# Nanobody recognition of an Mrr domain protein

The target is a restriction endonuclease type IV Mrr domain-containing protein from Chloroflexota.

Target sequence: MPSTRELCQLARQAGYEVIGEQQIRTNRWLLTLRDAEHAELLVLVQARRLVVAADVQDLAELVQLRRASRGILLVYGGTFSPAAQRTLAELPGAPLQLCGALPPAAPPAPDERIKVVAPHPIG

Starting nanobody binder, numbered sequentially like the target: QVQLQESGGGLVQAGGSLRLSCAASGRTSIILTMGWFRQAPGKEREFVAAIDWIDGTTNYADSVKGRFTISRDNAKNTVYLQMNSLKPEDTAVYYCAASVNEDPYSEYHYWGQGTQVTVSS

Structure prediction before any mutation:
Amino acid sequence: MPSTRELCQLARQAGYEVIGEQQIRTNRWLLTLRDAEHAELLVLVQARRLVVAADVQDLAELVQLRRASRGILLVYGGTFSPAAQRTLAELPGAPLQLCGALPPAAPPAPDERIKVVAPHPIG
Amino acid sequence: QVQLQESGGGLVQAGGSLRLSCAASGRTSIILTMGWFRQAPGKEREFVAAIDWIDGTTNYADSVKGRFTISRDNAKNTVYLQMNSLKPEDTAVYYCAASVNEDPYSEYHYWGQGTQVTVSS
């Protein structure tokens, strides 16, 4: 079970600014982050084996009500149910992602603004 | 979607007491703050009290401190407002409200239809 501090550290390591954090229950957090483009996003963290449709609906409503630019539903130590995936598909145009790890706030820029030759290998 | 239903309003003599209830139903898992507001005829709606849904921290308007108590029953998804030492200036429609923010002074997103409280002199 992660701590709030660990989750904030993971967000900072991914390149986000942490604007706010709240542990809602033992296995649920709401993070408010700012990405590299200074857009505000919400991350709803669920630490359990199966993340369900209701969690997607919760995030969708939070993003709308808090007027965030987008939302990420982050599963920690688990997977998304087929119903959660269908719920997201039934919200086309909603700025939501289902993730097992936070995506980088900005892709790593090649330090040399030059073409990167070797992409990430398979495996 | 969250629905809020107030009850317990009525007519009471000055110095008396009333207890308001507000039951929350629907998708209550996103609610972080519950509160009470009131609106007297011809006046702006004003904050009365709020309770943090997670840790139970309370906040009160100065005009009601020491007389009103907000509380919650987690098992029933219900918030209460105990109103003691009522004065005629407490006469208003009382609204239950819920917010997805933890700051009791931020925007509230869900509202009940209100319950009338009338305090006679």

All structures and binding effects here are computed, and experiments might show otherwise.

## CDR1 and the acidic helix

Round 1 makes the replacements R27K, L32Y and E107Y in the binder. R27 forms salt bridges with target D58 and E61, L32 rests against target Q22 and I24, and E107 pairs with target R67. The calculation strongly disfavors the trio and cannot place the binder reliably. Disturbed charge pairs may be responsible, and the starting sequence remains the working design.

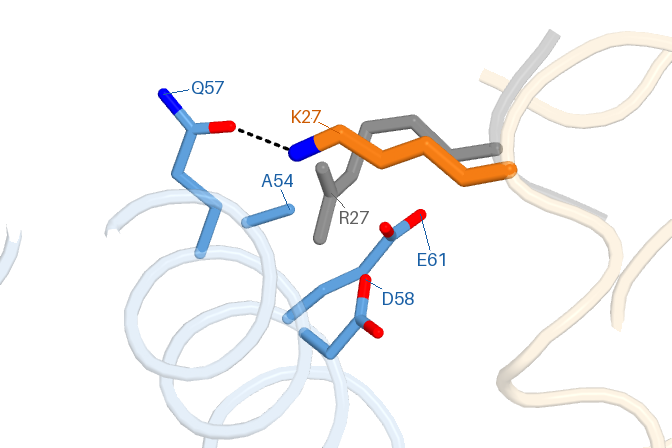
R27K beside target A54, Q57, D58 and E61, with the old side chain gray, the new one orange and target residues blue. Each close-up shows one of several predicted models, with close polar atoms joined by dashes; the discussion ignores those that don't recur across predictions.

Round 2 tries I30Y alone, where the isoleucine lies against target D58, E61 and L62. The replacement is predicted to diminish binding and is dropped. Tyrosine keeps those neighbors and hydrogen-bonds to E61, while binder S29 gains a bond to target R28, so the contacts do not explain the loss.

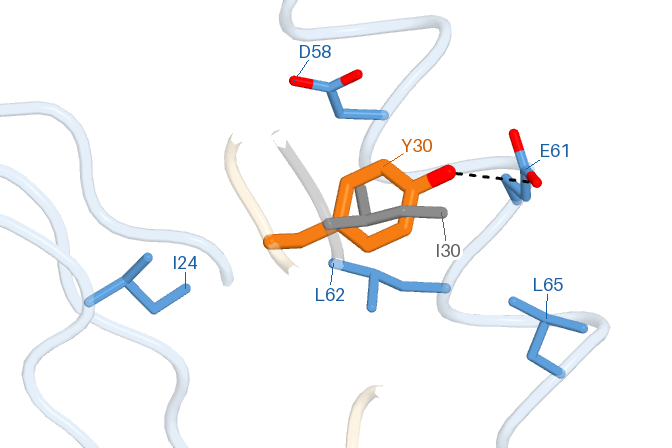
I30Y with target D58, E61 and L62.

Round 3 combines R27G, I30L and E102S. Binder R27 and I30 both meet target D58 and E61, and E102 in CDR3 hydrogen-bonds to target Q22. Predicted binding falls sharply, and the set is discarded. No dependable pose emerges, perhaps because glycine offers the acidic helix neither charge nor reach.

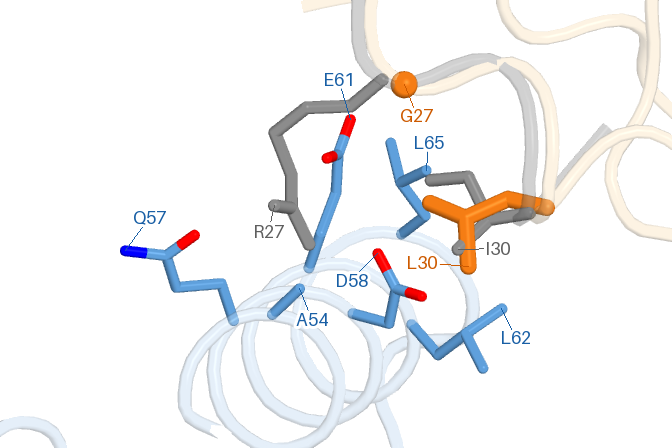
I30L and R27G near target Q57, D58, E61 and L62.

In round 4, R27N, S29F and V100G alter the binder's salt-bridging arginine, a serine bonded to target D58, and a valine nestled against target L62, L65 and R66. This variant is heavily disfavored by the calculation and set aside. Its placement is uncertain, plausibly because ionic and nonpolar contacts are removed together.

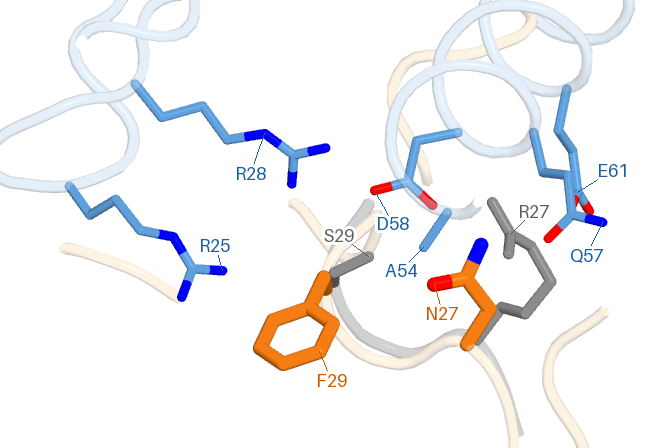
R27N and S29F laid onto the earlier design's pose, near target R28, D58 and E61.

Round 5 brings R27L, S29T and H109E. The first two sites face target D58, while H109 leans on target L65. A large loss of binding is predicted, leaving the working design unchanged. There is no trustworthy pose, but removing a positive charge and adding a negative one probably suits the acidic helix poorly.

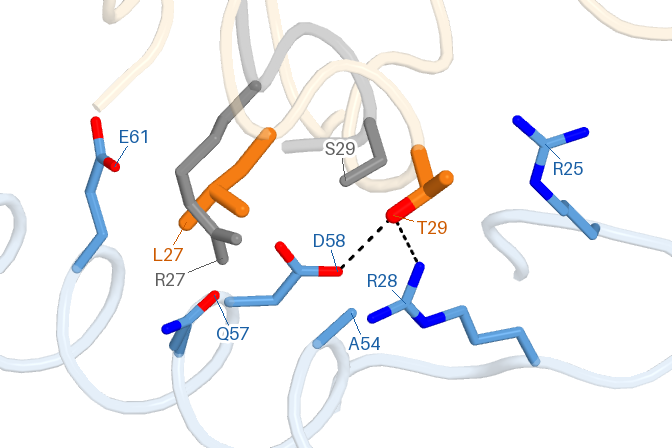
R27L and S29T near target R28, Q57, D58 and E61.

## The strand face and surrounding loops

Round 6 introduces L32F, N101E and E102K. Binder L32 touches target Q22 and I24, while N101 and E102 hydrogen-bond to target R66 and Q22, respectively. The calculation favors the combination, which becomes the working design.

F32 now also reaches target L30. E101 and K102 stay against their partners without the hydrogen bonds, and binder V100 no longer rests on R66. A broader nonpolar surface and an acid beside R66 could both help, though neither is tested alone.

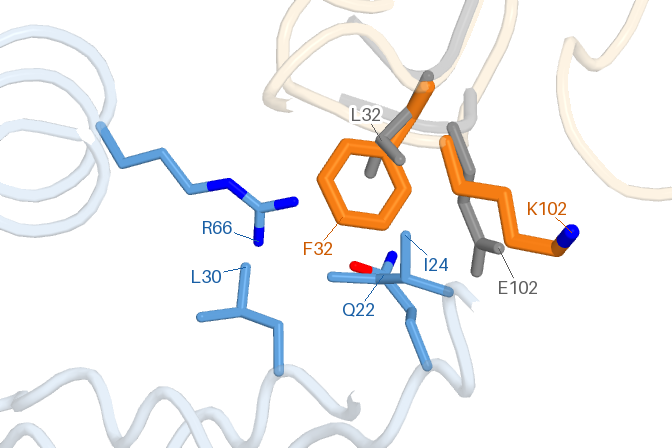
L32F and E102K with target Q22, I24, L30 and R66.

Round 7 applies R27M, I30T and F32L. Binder R27 pairs with target D58 and E61, I30 touches these and L62, and F32 covers target Q22, I24 and L30. The set is predicted to diminish binding greatly and is not kept. The binder's position becomes unclear, possibly because methionine lacks charge and the other new side chains bury less surface.

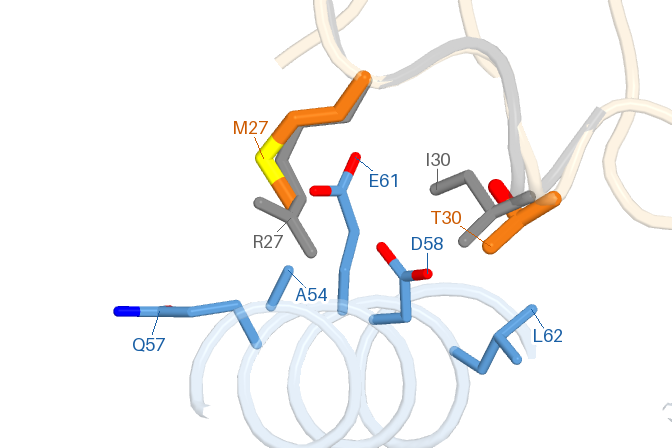
R27M and I30T near target Q57, D58, E61 and L62.

Round 8 tests D55R in the binder's CDR2, where the aspartate has no lasting target contact. It is predicted to boost binding and joins the working design.

The arginine has no steady partner either. Elsewhere, binder T28 gains a backbone hydrogen bond to target R25, and S29 bonds to target R28 through backbone and side chain. Binder F32 and I54 lose touch with target L30 and I24, respectively. The benefit seems indirect, perhaps a resettling of CDR1.

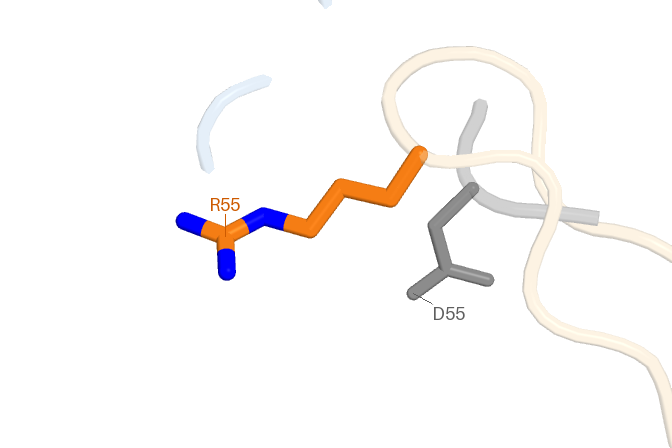
D55R in the binder, with no target residue close enough to draw.

Round 9 joins R27A, T28L and E101K. Binder R27 and E101 now form salt bridges with target D58 and R66, respectively, and the T28 backbone bonds to target R25. The calculation weighs heavily against this set, which is dropped.

A27 only grazes D58, L28 preserves the backbone bond, and K101 puts a positive charge close to R66. Lost attraction and added repulsion are the likely causes.

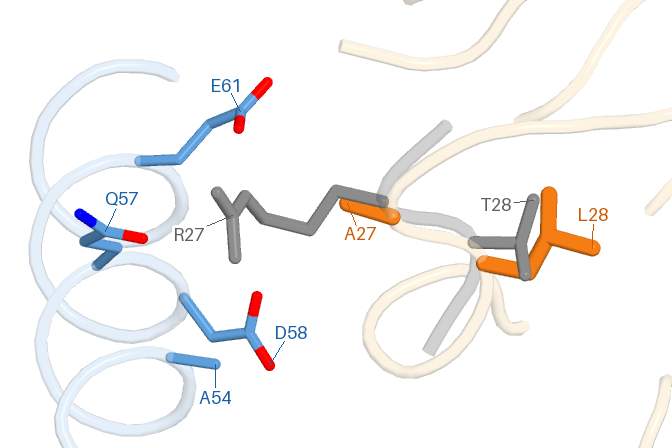
R27A and T28L near target A54, Q57, D58 and E61.

Round 10 examines I31Y, E101Q and K102Y. The binder's I31 backbone bonds to target R25, E101 pairs with target R66, and K102 touches target Q22 and bonds to the E21 backbone. Binding is predicted to diminish steeply, so the working design stands.

Y31 keeps its backbone bond, but Q101 and Y102 retain only close contact with R66 and Q22. Binder V100 also loses a backbone bond to Q22, among other shifts. Weaker polar anchoring of CDR3 may explain the decline.

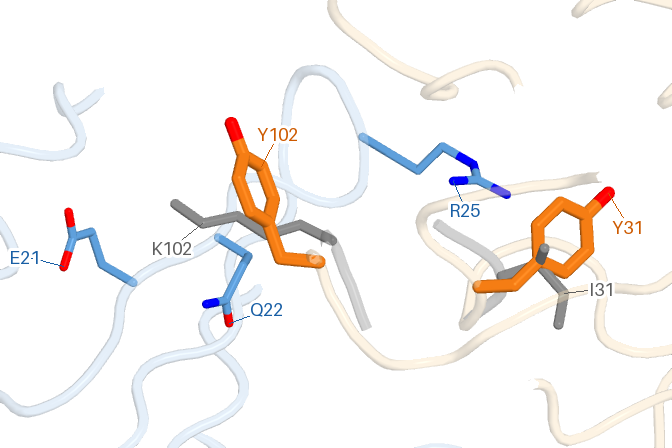
K102Y and I31Y with target E21, Q22 and R25.

In round 11 the replacements are F32Y, E101K and Y110A. Binder F32 spans target Q22 to I24, E101 pairs with target R66, and Y110 bonds to target E61 while resting on L65. Strongly disfavored by the calculation, the variant goes no further. Its pose is unresolved, but charge reversal beside R66 and loss of the Y110 ring are plausible liabilities.

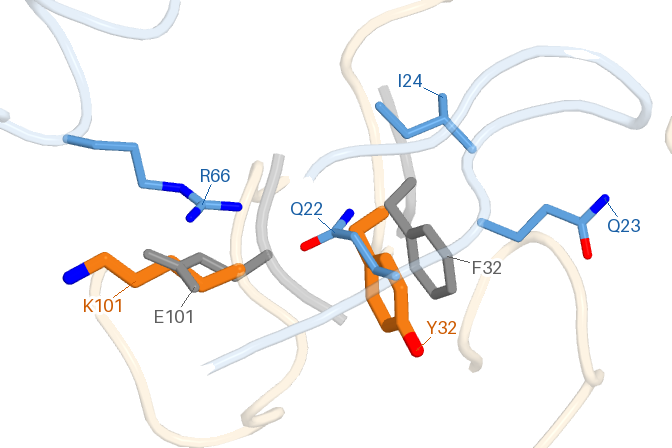
F32Y and E101K near target Q22, Q23, I24 and R66.

## CDR1 between strand and helix

Round 12 makes S29D, K102S and H109I. Binder S29 hydrogen-bonds to target R28 and D58, K102 meets target E21 and Q22, and H109 touches target L65. The predicted loss of binding is large, and none is retained. No reliable complex is found; an aspartate near D58 might be repelled, and serine lacks lysine's reach.

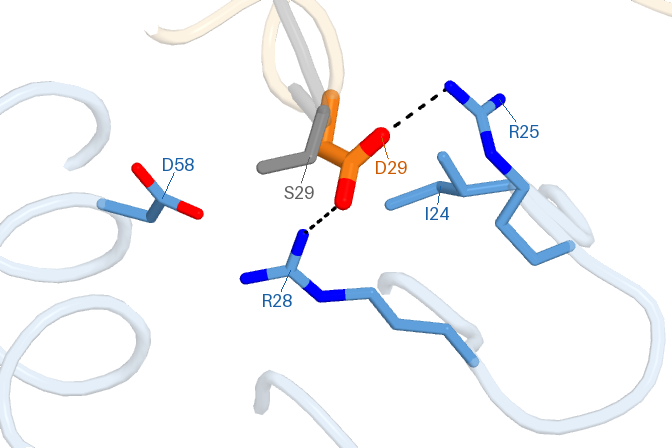
S29D among target I24, R25, R28 and D58.

Round 13 uses R27N, S29K and H109I. Binder R27 engages target A54, Q57 and D58, S29 links target R28 and D58, and H109 adjoins target L65. The calculation disfavors the set by a wide margin, and it is left behind. The pose is doubtful, although asparagine cannot supply the salt bridge and lysine might repel R28.

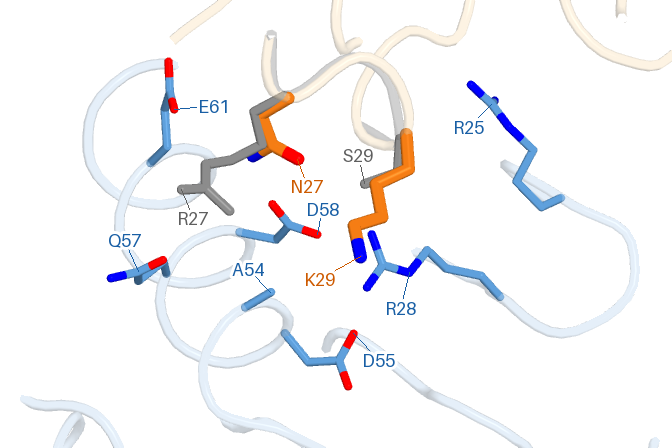
R27N and S29K laid onto the earlier design's pose, near target R28, Q57 and D58.

Round 14 isolates I31F, at a residue whose backbone bonds to target R25. Predicted binding is essentially unchanged, and isoleucine stays. Phenylalanine makes the same bond, suggesting that the main chain does the work here.

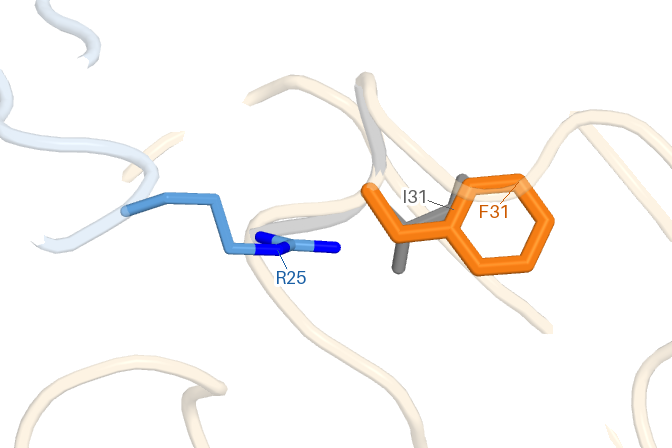
I31F beside target R25.

Round 15 revisits I30Y in the present working design, where I30 still touches target D58, E61 and L62. The calculation shows no clear preference, so it is not adopted. Tyrosine keeps these contacts, while binder R27 lies less closely against target Q57 and D58. The contrast with round 2 suggests that the ring's effect depends on the surrounding sequence.

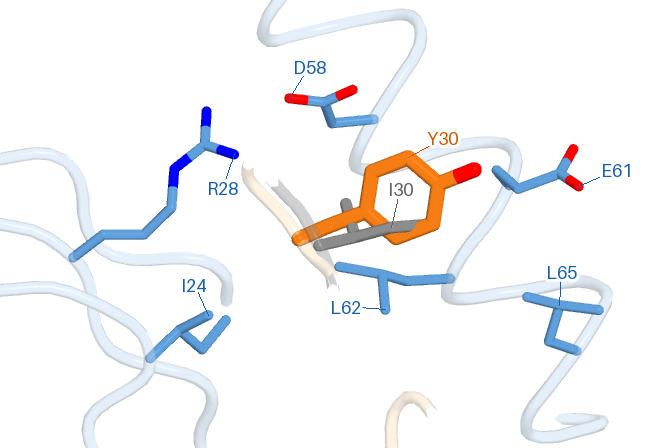
I30Y with target R28, D58, E61 and L62.

Round 16 tries S29H, where the serine bonds to target R28 and D58. Binding is predicted to stay about level, and serine is kept. Histidine preserves only the backbone bond to R28, so the side-chain bonds appear dispensable.

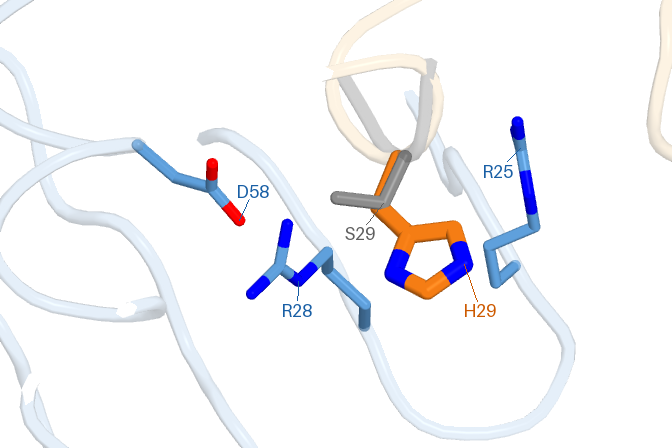
S29H near target R25, R28 and D58.

Round 17 groups I30Y, I31L and I54L. Binder I30 touches target D58, E61 and L62, the I31 backbone bonds to target R25, and I54 lies against R25. The combination is favored by the calculation and carried forward.

Y30 and L31 keep the earlier contacts, while L54 extends to target Q23 and T26. Binder K102 gains a backbone bond to target Q22, and R27 shifts its close contact from target D58 to A54. Wider coverage by L54 is a plausible contributor, but the credit cannot be divided.

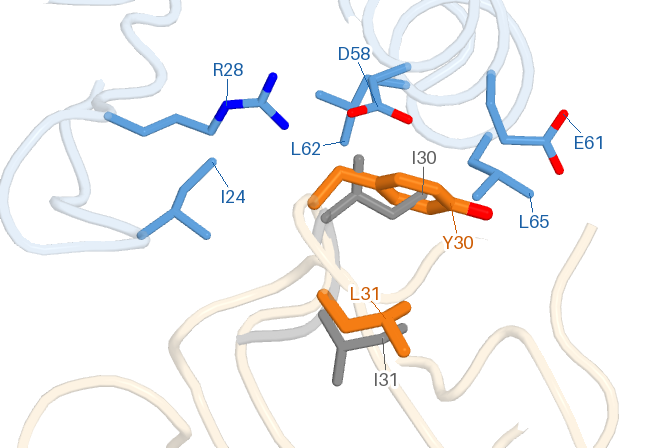
I30Y and I31L near target I24, R28, D58, E61 and L62.

## The whole interface

The best design carries I30Y, I31L, L32F, I54L, D55R, N101E and E102K. It has a confidently modelled interface and is predicted to bind far better than the starting nanobody.

Final sequence: QVQLQESGGGLVQAGGSLRLSCAASGRTSYLFTMGWFRQAPGKEREFVAAIDWLRGTTNYADSVKGRFTISRDNAKNTVYLQMNSLKPEDTAVYYCAASVEKDPYSEYHYWGQGTQVTVSS

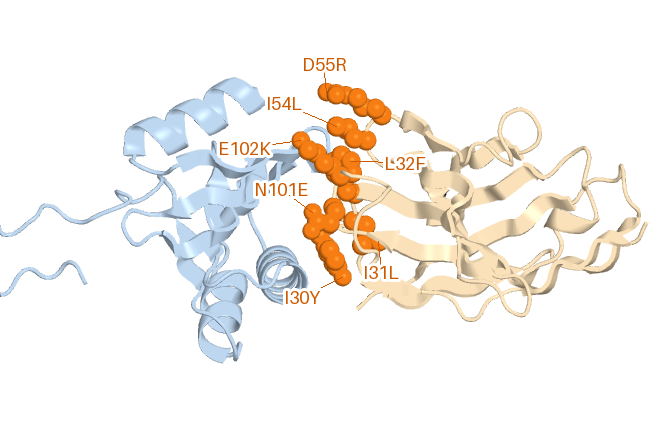
The final complex, with the target pale blue, the binder pale orange and side chains that differ from the start as orange spheres.

The predictions favor matching charges to each patch: binder R27 with target D55 and D58, E101 with target R66, E107 with target R67, and K102 with target E21. Every variant lacking R27 fares much worse, although each also carries other replacements.

Between these pairs, the favored design uses nonpolar or aromatic side chains. Binder Y30, V100, H109 and Y110 cover the target helix around E61, L62 and L65, while F32, W53 and L54 cover target Q22 to T26. Binder positions 28, 29 and 31 offer backbone bonds to target R25 and R28, and the latter two tolerate some side-chain change. Arginine is preferred to aspartate at binder position 55, even without direct contact.

The predictions argue against removing the binder's R27, putting a positive charge opposite target R66, or stripping large side chains from the helix contacts. Added bulk at binder position 30 is favored only in combination with other replacements.